Editing a helical minibinder against EspC

Target, the type VII ESX excreted virulence factor EspC from Haloechinothrix: MSEGFFAEADRIAARSGDFEVYAERTRAIARSLESRLRATGAAWGSDEIGTRFAAAHVERADRAFERIAWLEHELREVGTRFADAAAGYRSVERDARDRIDDVSGRLEG

Starting minibinder, 86 residues: MSREAFEAARRAFERLRRRLSSNPSPEELLDLLEEVLEIGESGYERAVADDFDPDVIAALIGGQLAFLDAALDALEEIVEEEADDE

Modelled complex:
């Protein structure tokens, strides 16, 4: 396997930031869903027909809310993995940069 | 009674379906999730206010939840792909 440490560090760090943003947006979506359900909740089932429709769709909406909460957790976990990997790549990149500077200094005198 | 709002919601869902099929980024999938929730809730409230047929209201809500499930499936696949070690 090729090890492109220098190019990977920047790409991985960008991906870590992306996934942190995705996790925060997912959390905001969950809060928005909850807020809107509270604002419109009673309107779903005030009579018998509405009660049947609300019951069928509230259950599916609740499943979606649970899935969204789970996805927030997973997105944050991926972001943490990328942050840890980026830190490792930066350490290797710094060591390689120091070697290049050392060689360049000897050549230029 | 105007059917413009119902047809606008249908067109919006069709546009969302097309975007879902275009290999969307995670950011775009989150945009889709927000849009589906907004369209569905607005469509439901409006359909009730305009005295739409209950079957039409059920179809709007069902369509919204189906797109939500599909968008969540796609995002979950992206998360699982990023978690794989290749």
């Amino acid at each position: 396997m090729s090890e492109g440490f220098f190019a990977e560090a920047d790409r991985i760090a960008a991906r870590s930031g992306d996934f942190e943003v995705y996790a925060e947006r997912t959390r905001a979506i969950a809060r928005s869903l909850e807020s809107r359900l509270r604002a419109t909740g009673a309107a779903w089932g005030s009579d018998e027909i509405g009660t049947r429709f609300a019951a069928a769709h509230v259950e599916r909406a609740d499943r979606a809310f649970e899935r969204i909460a789970w996805l927030e957790h997973e997105l944050r976990e991926v972001g943490t993995r990328f942050a840890d990997a980026a830190a490792g790549y930066r350490s290797v990149e710094r060591d390689a940069r120091d070697r290049i500077d050392d060689v360049s200094g000897r050549l230029e005198g | 009674m105007s059917r413009e709002a119902f047809e606008a919601a249908r067109r919006a869902f069709e546009r969302l379906r097309r975007r879902l099929s275009s290999n969307p980024s995670p950011e775009e999938l989150l945009d889709l999730l927000e849009e589906v929730l907004e369209i569905g809730e607005s469509g439901y409230e409006r359909a009730v206010a305009d005295d739409f047929d209950p079957d039409v209201i059920a179809a709007l809500i069902g369509g919204q939840l189906a797109f939500l499930d599909a968008a969540l499936d796609a995002l979950e696949e992206i998360v699982e792909e990023e978690a794989d070690d290749e």

The site was a helical surface mixing nonpolar side chains with arginines. Binder helix 2 ran along target Tyr22, Arg25, Ile29 and Arg36, while helix 3 crossed target His57, Arg60, Arg67 and Leu71. All structures and binding effects here were computed, not measured. Each variant was made from the best binder so far, called the template.

Tyr44Phe/Pro54Asp rendered the binder much less sticky toward the target in the prediction. Binder Tyr44 had only grazed target Ala43, whereas Pro54 had rested on target Ile49. The variant had no reliable placement. A charge beside isoleucine may have been costly, but the edits were not separated.

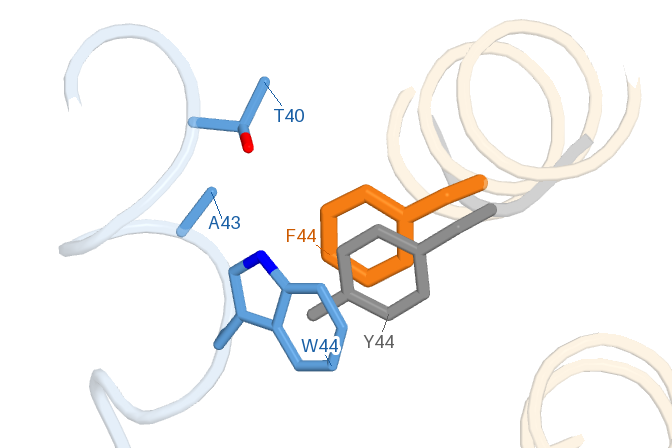
Tyr44Phe laid onto the earlier pose near target Thr40, Ala43 and Trp44, with the old side chain gray, the new orange and target residues blue. Here and below, any dashes link polar atoms that lie close in one sampled model; the text goes by what most predictions agree on, which may be fewer bonds.

The binder with Leu33Tyr/Leu68Ile was a far weaker predicted hit than the template. The leucines had merely brushed target Ile29 and Ala64, respectively. Such light contacts did not explain why no credible complex emerged.

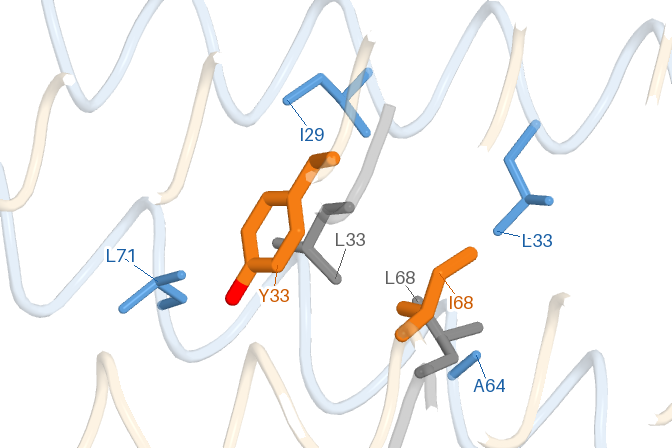
Leu33Tyr/Leu68Ile with target Ile29, Leu33, Ala64 and Leu71.

As for Glu27Arg/Glu34Asp/Glu41Gln/Gly62Tyr, modelled binding ended up far worse, with no settled arrangement. Binder Glu34 and Glu41 had formed salt bridges with target Arg25 and Arg36, while the other two positions made glancing contact. Less negative charge facing arginines, or bulk replacing glycine, could have contributed.

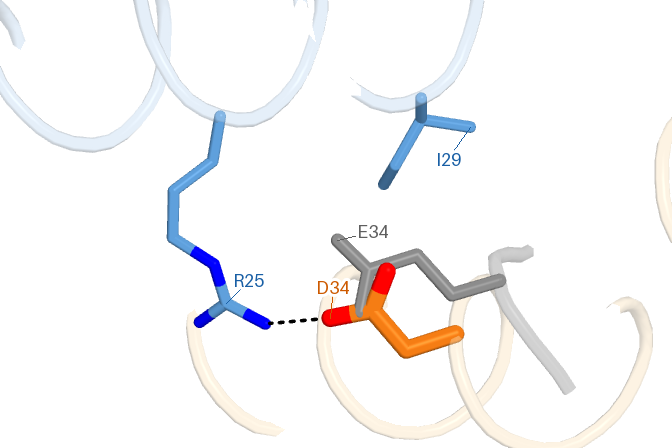
Glu34Asp with target Arg25 and Ile29.

The Val48Ala/Leu65Tyr variant was predicted to bind more strongly and became the template. Binder position 48 had no lasting contact before or after. Tyr65, like the leucine, lay against target His57, Arg60 and Ala61, and its broad ring may have covered them better, though it was not tested alone. Binder Leu37 also gained contact with target Arg36, and binder Glu82 with target Val78.

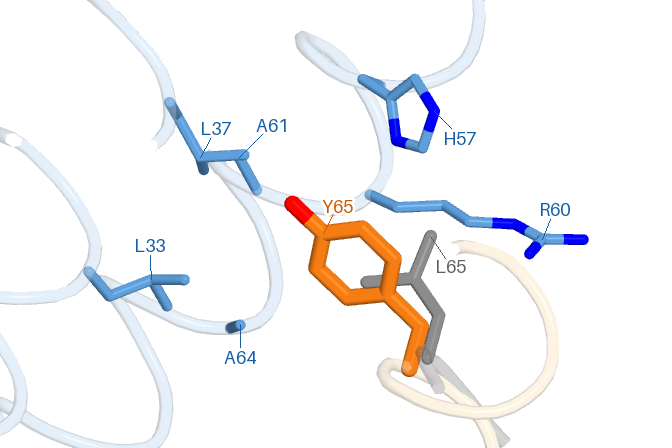
Leu65Tyr with target His57, Arg60, Ala61 and Ala64.

With Leu30Ala/Tyr44Gln, the binder's computed hold loosened sharply, leaving its position uncertain. Binder Leu30 had nestled against target Tyr22, Arg25 and Thr26, and Tyr44 against target Thr40. Both edits removed nonpolar surface, a plausible cause.

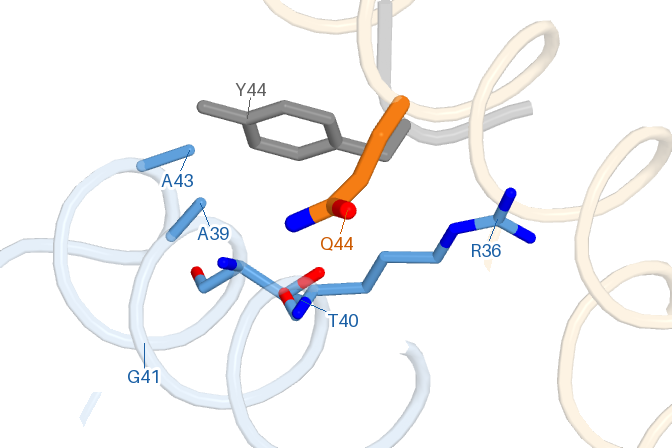
Tyr44Gln laid onto the earlier pose near target Arg36, Thr40 and Ala43.

Asp69Pro/Asp73Asn was expected to weaken the complex. Both aspartates had formed salt bridges with target Arg67; Asn73 offered it only a hydrogen bond, and Pro69 hardly reached it. Binder Glu82 also left target Val78. Lost charge pairing probably mattered, as might proline's disruption of helical hydrogen bonding.

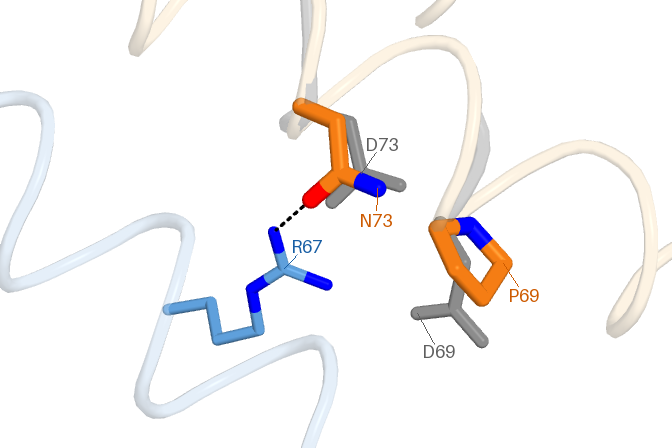
Asp69Pro/Asp73Asn with target Arg67.

Leu30Ile/Tyr44Phe left the modelled binder about as sticky as before, so the template stayed. Binder Ile30 kept target Tyr22 and Arg25 but lost Thr26, and Phe44 no longer leaned on target Thr40. Preserving nonpolar bulk apparently sufficed here, which cast suspicion on Pro54Asp in the first variant.

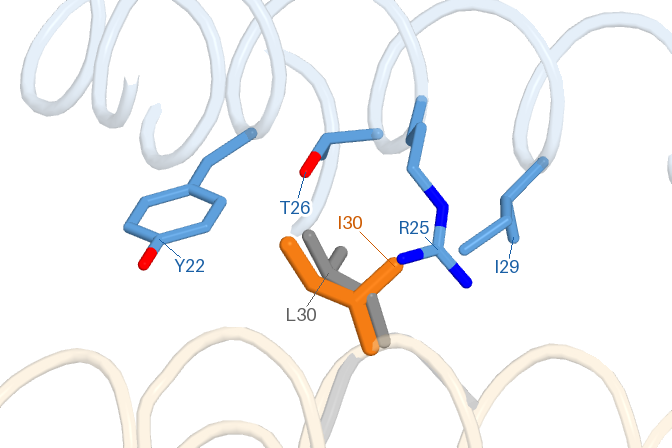
Leu30Ile with target Tyr22, Arg25, Thr26 and Ile29.

The binder with Tyr65Ala/Leu68Ile/Asp73Glu/Glu80Lys was a much weaker computed hit and could not be placed reliably. Binder positions 68 and 80 had lacked stable contacts, and Asp73Glu preserved the charge facing target Arg67. Stripping the ring from target His57, Arg60 and Ala61 seemed the likeliest cause, though unproven.

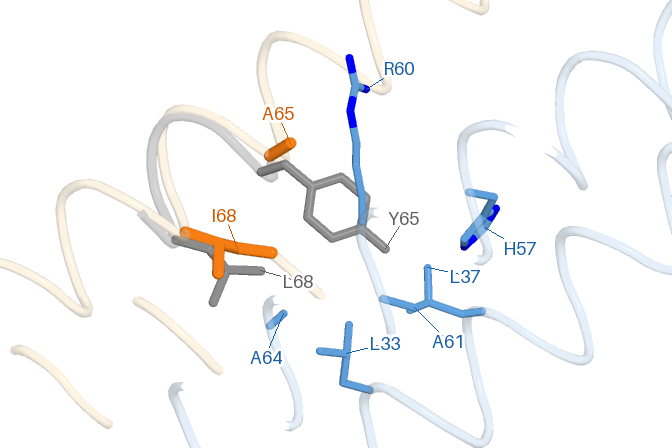
Tyr65Ala/Leu68Ile with target His57, Arg60, Ala61 and Ala64.

As for Glu41Leu/Glu76Ser, predicted binding ended up worse. Binder Leu41 touched target Arg36 and Leu37 but could not keep the salt bridge to the former. Ser76 gave up the bridge to target Arg67 and most contact with target Leu71. A new bridge from binder Glu38 to target Arg36 apparently did not compensate.

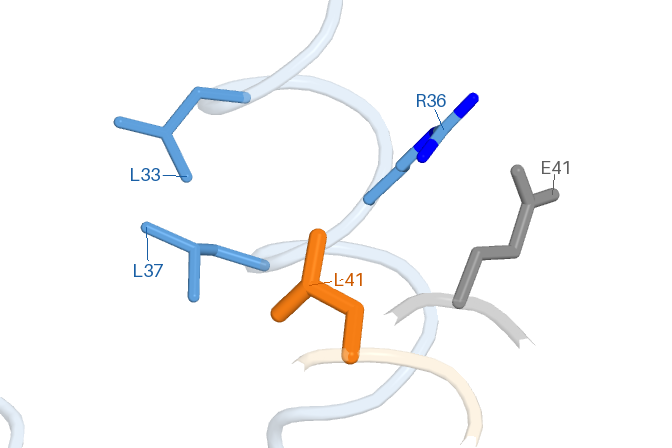
Glu41Leu with target Leu33, Arg36 and Leu37.

The Leu30Ile/Glu34Asp variant was predicted to bind far less strongly, with no dependable geometry. Since Leu30Ile had been tolerated earlier, Glu34Asp was the main suspect. Aspartate keeps the charge but is one carbon shorter, and may have fallen short of glutamate's partners, target Arg25 and Ile29.

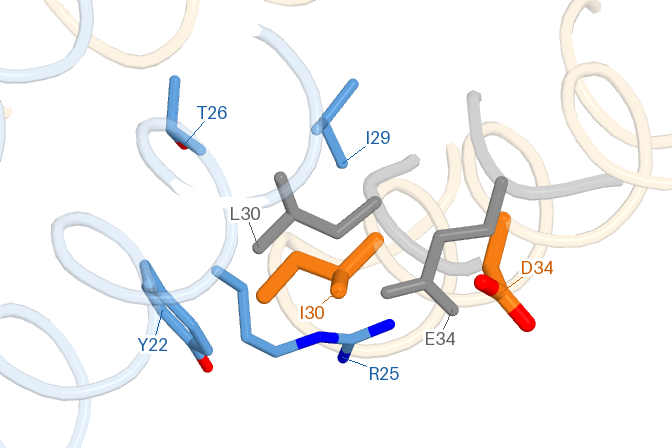
Leu30Ile/Glu34Asp laid onto the earlier pose near target Tyr22, Arg25 and Ile29.

With Glu38Met/Leu68Val/Val79Tyr/Glu80Leu, the modelled hold loosened greatly. Binder Tyr79 kept target Leu75 but traded Glu74 for Phe19 and Tyr22, while the other new side chains only skimmed the surface. Contacts elsewhere were both gained and lost. The larger ring may have unsettled the fit, and removing two acids may have reduced attraction to this arginine-rich site.

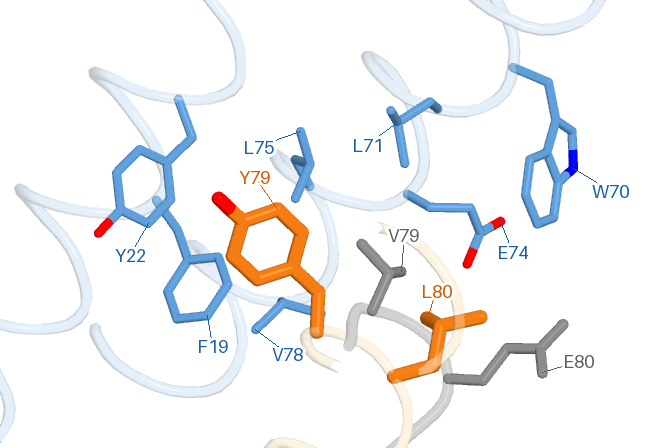
Val79Tyr/Glu80Leu with target Phe19, Tyr22, Trp70, Glu74 and Leu75.

Pro26Ile/Tyr65Phe was expected to weaken the complex severely, and no convincing arrangement emerged. Binder Pro26 had sat against target Tyr22, and Tyr65 against target His57, Arg60 and Ala61. The missing hydroxyl seemed an incomplete explanation, since the original Leu65 had none either; losing proline may also have mattered.

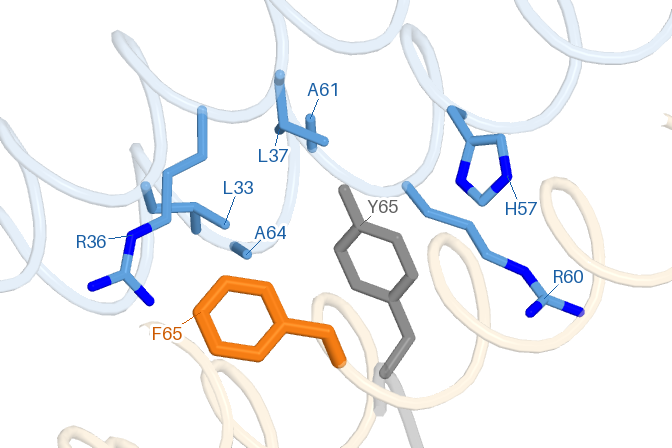
Tyr65Phe laid onto the earlier pose near target His57, Arg60 and Ala61.

Glu41Thr/Glu82Ala rendered the binder stickier in the prediction, and both edits entered the template. Binder Thr41 replaced the salt bridge to target Arg36 with a hydrogen bond, which leucine's side chain could not have offered. Ala82 kept target Phe19 but released Val78. Target Arg81 exchanged a backbone hydrogen bond with binder Ala83 for a salt bridge with binder Glu86. Neither edit could be credited alone.

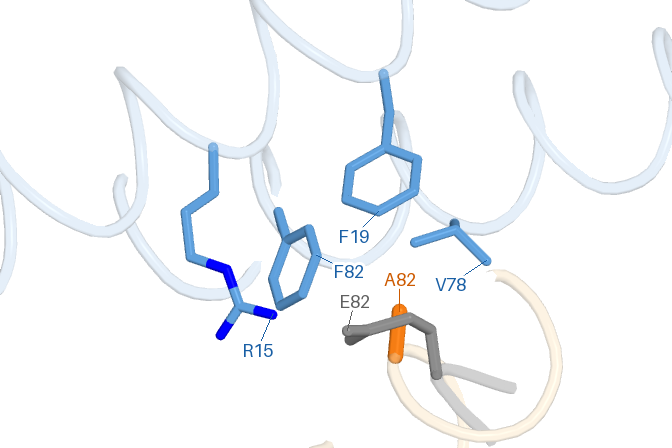
Glu82Ala with target Arg15, Phe19, Val78 and Phe82.

The binder with Leu33Met/Ile39Val/Ile61Thr/Glu86Ala was a stronger predicted hit and became the template. Binder Thr61 traded target Phe53 for Ala56 and added a hydrogen bond to target His57, a possible but unisolated source of the gain. Met33 stayed on target Ile29, Val39 made no lasting contact, and Ala86 remained against target Arg81 and Phe82 without the salt bridge.

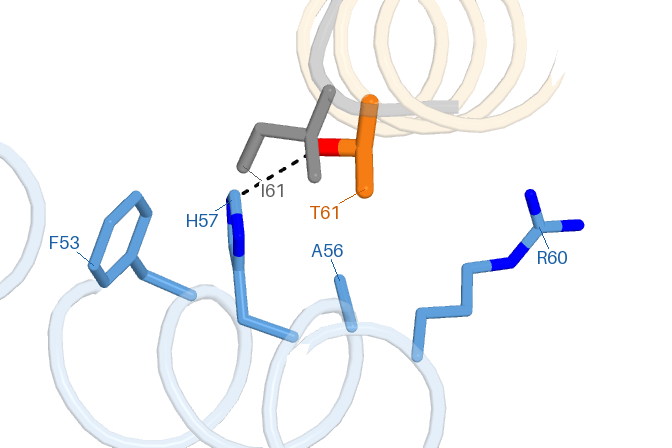
Ile61Thr with target Phe53, Ala56, His57 and Arg60.

As for Glu27Ser/Leu30Phe/Leu37Phe/Phe52His, computed binding ended up about the same, and the template stayed. Binder Ser27 lost the hydrogen bond to target Tyr22, and His52 lost target Ile49. Phe30 released target Ile29 as Phe37 picked it up. Binder Glu34 swapped its bridge to target Arg25 for a hydrogen bond to target Ser32. Gains and losses may have cancelled.

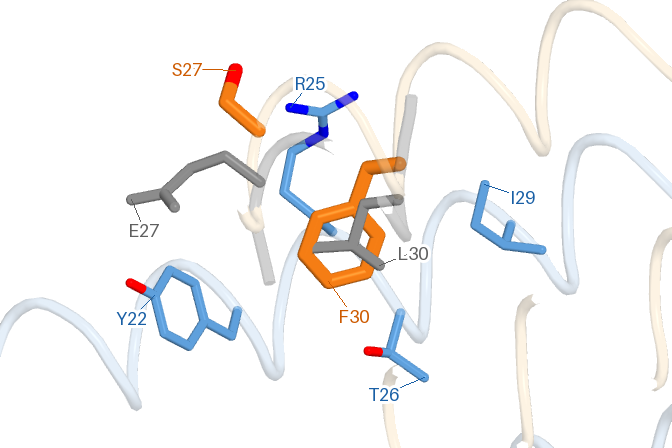
Leu30Phe/Glu27Ser with target Tyr22, Arg25, Thr26 and Ile29.

The Ala47Trp/Tyr65Ser variant was predicted to bind much less strongly and lacked a trustworthy placement. Binder Tyr65 had by then hydrogen-bonded to target His57 and covered target Arg60, Ala61 and Ala64. Serine was probably too small to do both, although tryptophan at a position without regular contact could also have interfered.

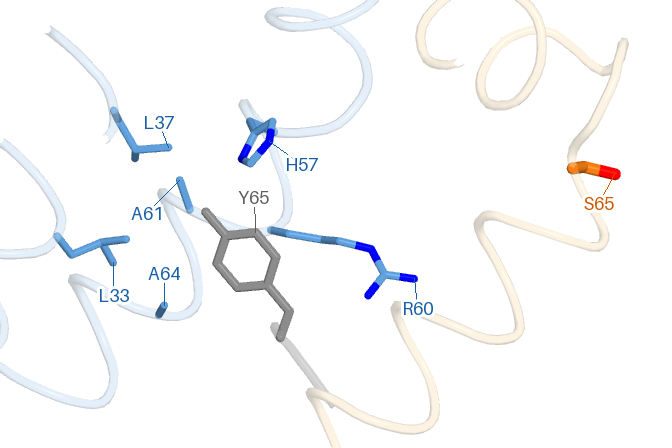
Tyr65Ser laid onto the earlier pose near target His57, Arg60, Ala61 and Ala64.

With Tyr44Leu/Gly63Asp, the computed hold was essentially unchanged, and the template stayed. The binder shifted, however. Its Tyr44 had touched target Thr40, Trp44, Phe53 and His57, whereas Leu44 met target Ile29 and Ile68; binder position 63 remained unengaged. The new nonpolar contacts may have offset those lost.

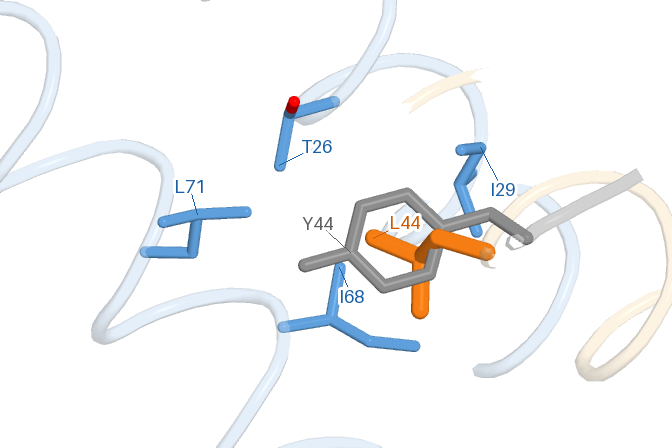
Tyr44Leu near target Ile29 and Ile68, with the old binder laid onto the new pose.

Leu75Phe/Glu76Ala was expected to leave the complex about as stable, and was not carried forward. Binder Phe75 pressed on target Leu71 and Leu75, where leucine had made only faint contact with the site. Ala76 kept target Trp70 but lost Leu71 and the Arg67 bridge, and binder Thr61 lost its hydrogen bond. Added nonpolar contact perhaps balanced the polar losses.

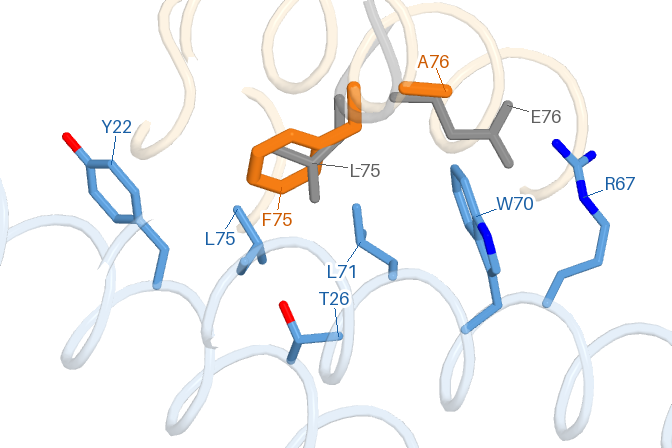
Leu75Phe/Glu76Ala with target Arg67, Trp70, Leu71 and Leu75.

Tyr44Phe/Thr61Ile rendered the modelled binder far less sticky, with no well-defined complex. Both edits removed hydroxyls that had hydrogen-bonded to target His57, suggesting that this template needed at least one. Yet binder Phe44 and Ile61 had coexisted harmlessly in an earlier variant, so the effect appeared to depend on the surrounding sequence.

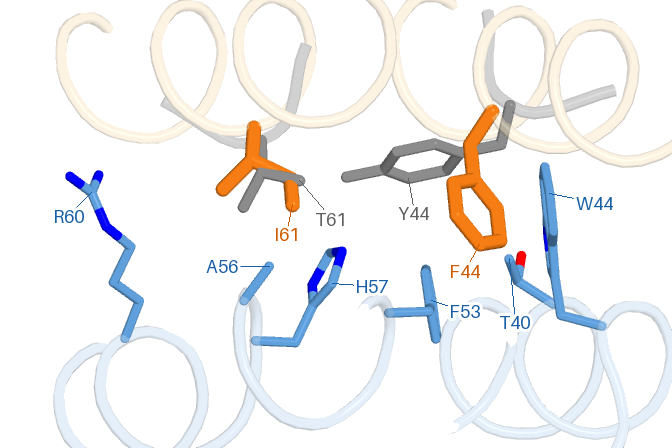
Tyr44Phe/Thr61Ile laid onto the earlier pose near target Trp44, Phe53 and His57.

The best design carried Leu33Met/Ile39Val/Glu41Thr/Val48Ala/Ile61Thr/Leu65Tyr/Glu82Ala/Glu86Ala. It had a confidently modelled interface and was predicted to bind far better than the start.

Final sequence: MSREAFEAARRAFERLRRRLSSNPSPEELLDLMEEVLEVGTSGYERAAADDFDPDVIAALTGGQYAFLDAALDALEEIVEEAADDA

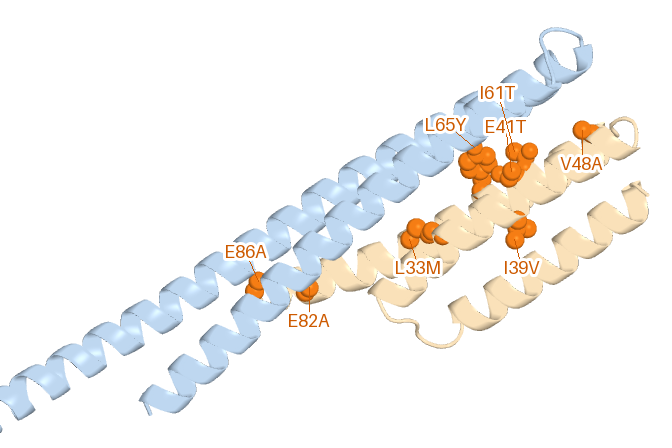
The final complex, with the target pale blue, the binder pale orange and side chains differing from the start as orange spheres.

Against this target, the predictions favored tyrosine at binder position 65, spread over target His57, Arg60, Ala61 and Ala64, with binder Tyr44 and Thr61 offering that histidine further hydroxyls. They favored sizeable nonpolar residues at binder positions 30, 33 and 37 along target Tyr22 to Arg36, and the best design kept Leu72 and Val79 against target Leu71 and Leu75. The target's arginines suited acidic or polar partners: binder Glu34 for Arg25, Glu38 and Thr41 for Arg36, and Asp69, Asp73 and Glu76 for Arg67. Alanine sufficed at binder positions 82 and 86.

The predictions disfavored variants that replaced binder Tyr65, Leu68, Pro26 or Pro54, shortened Glu34, cut Leu30 to alanine, enlarged Val79, neutralized both Asp69 and Asp73, or removed both hydroxyls at 44 and 61 from the best design. Because every variant combined edits, these preferences for individual positions remained inferences.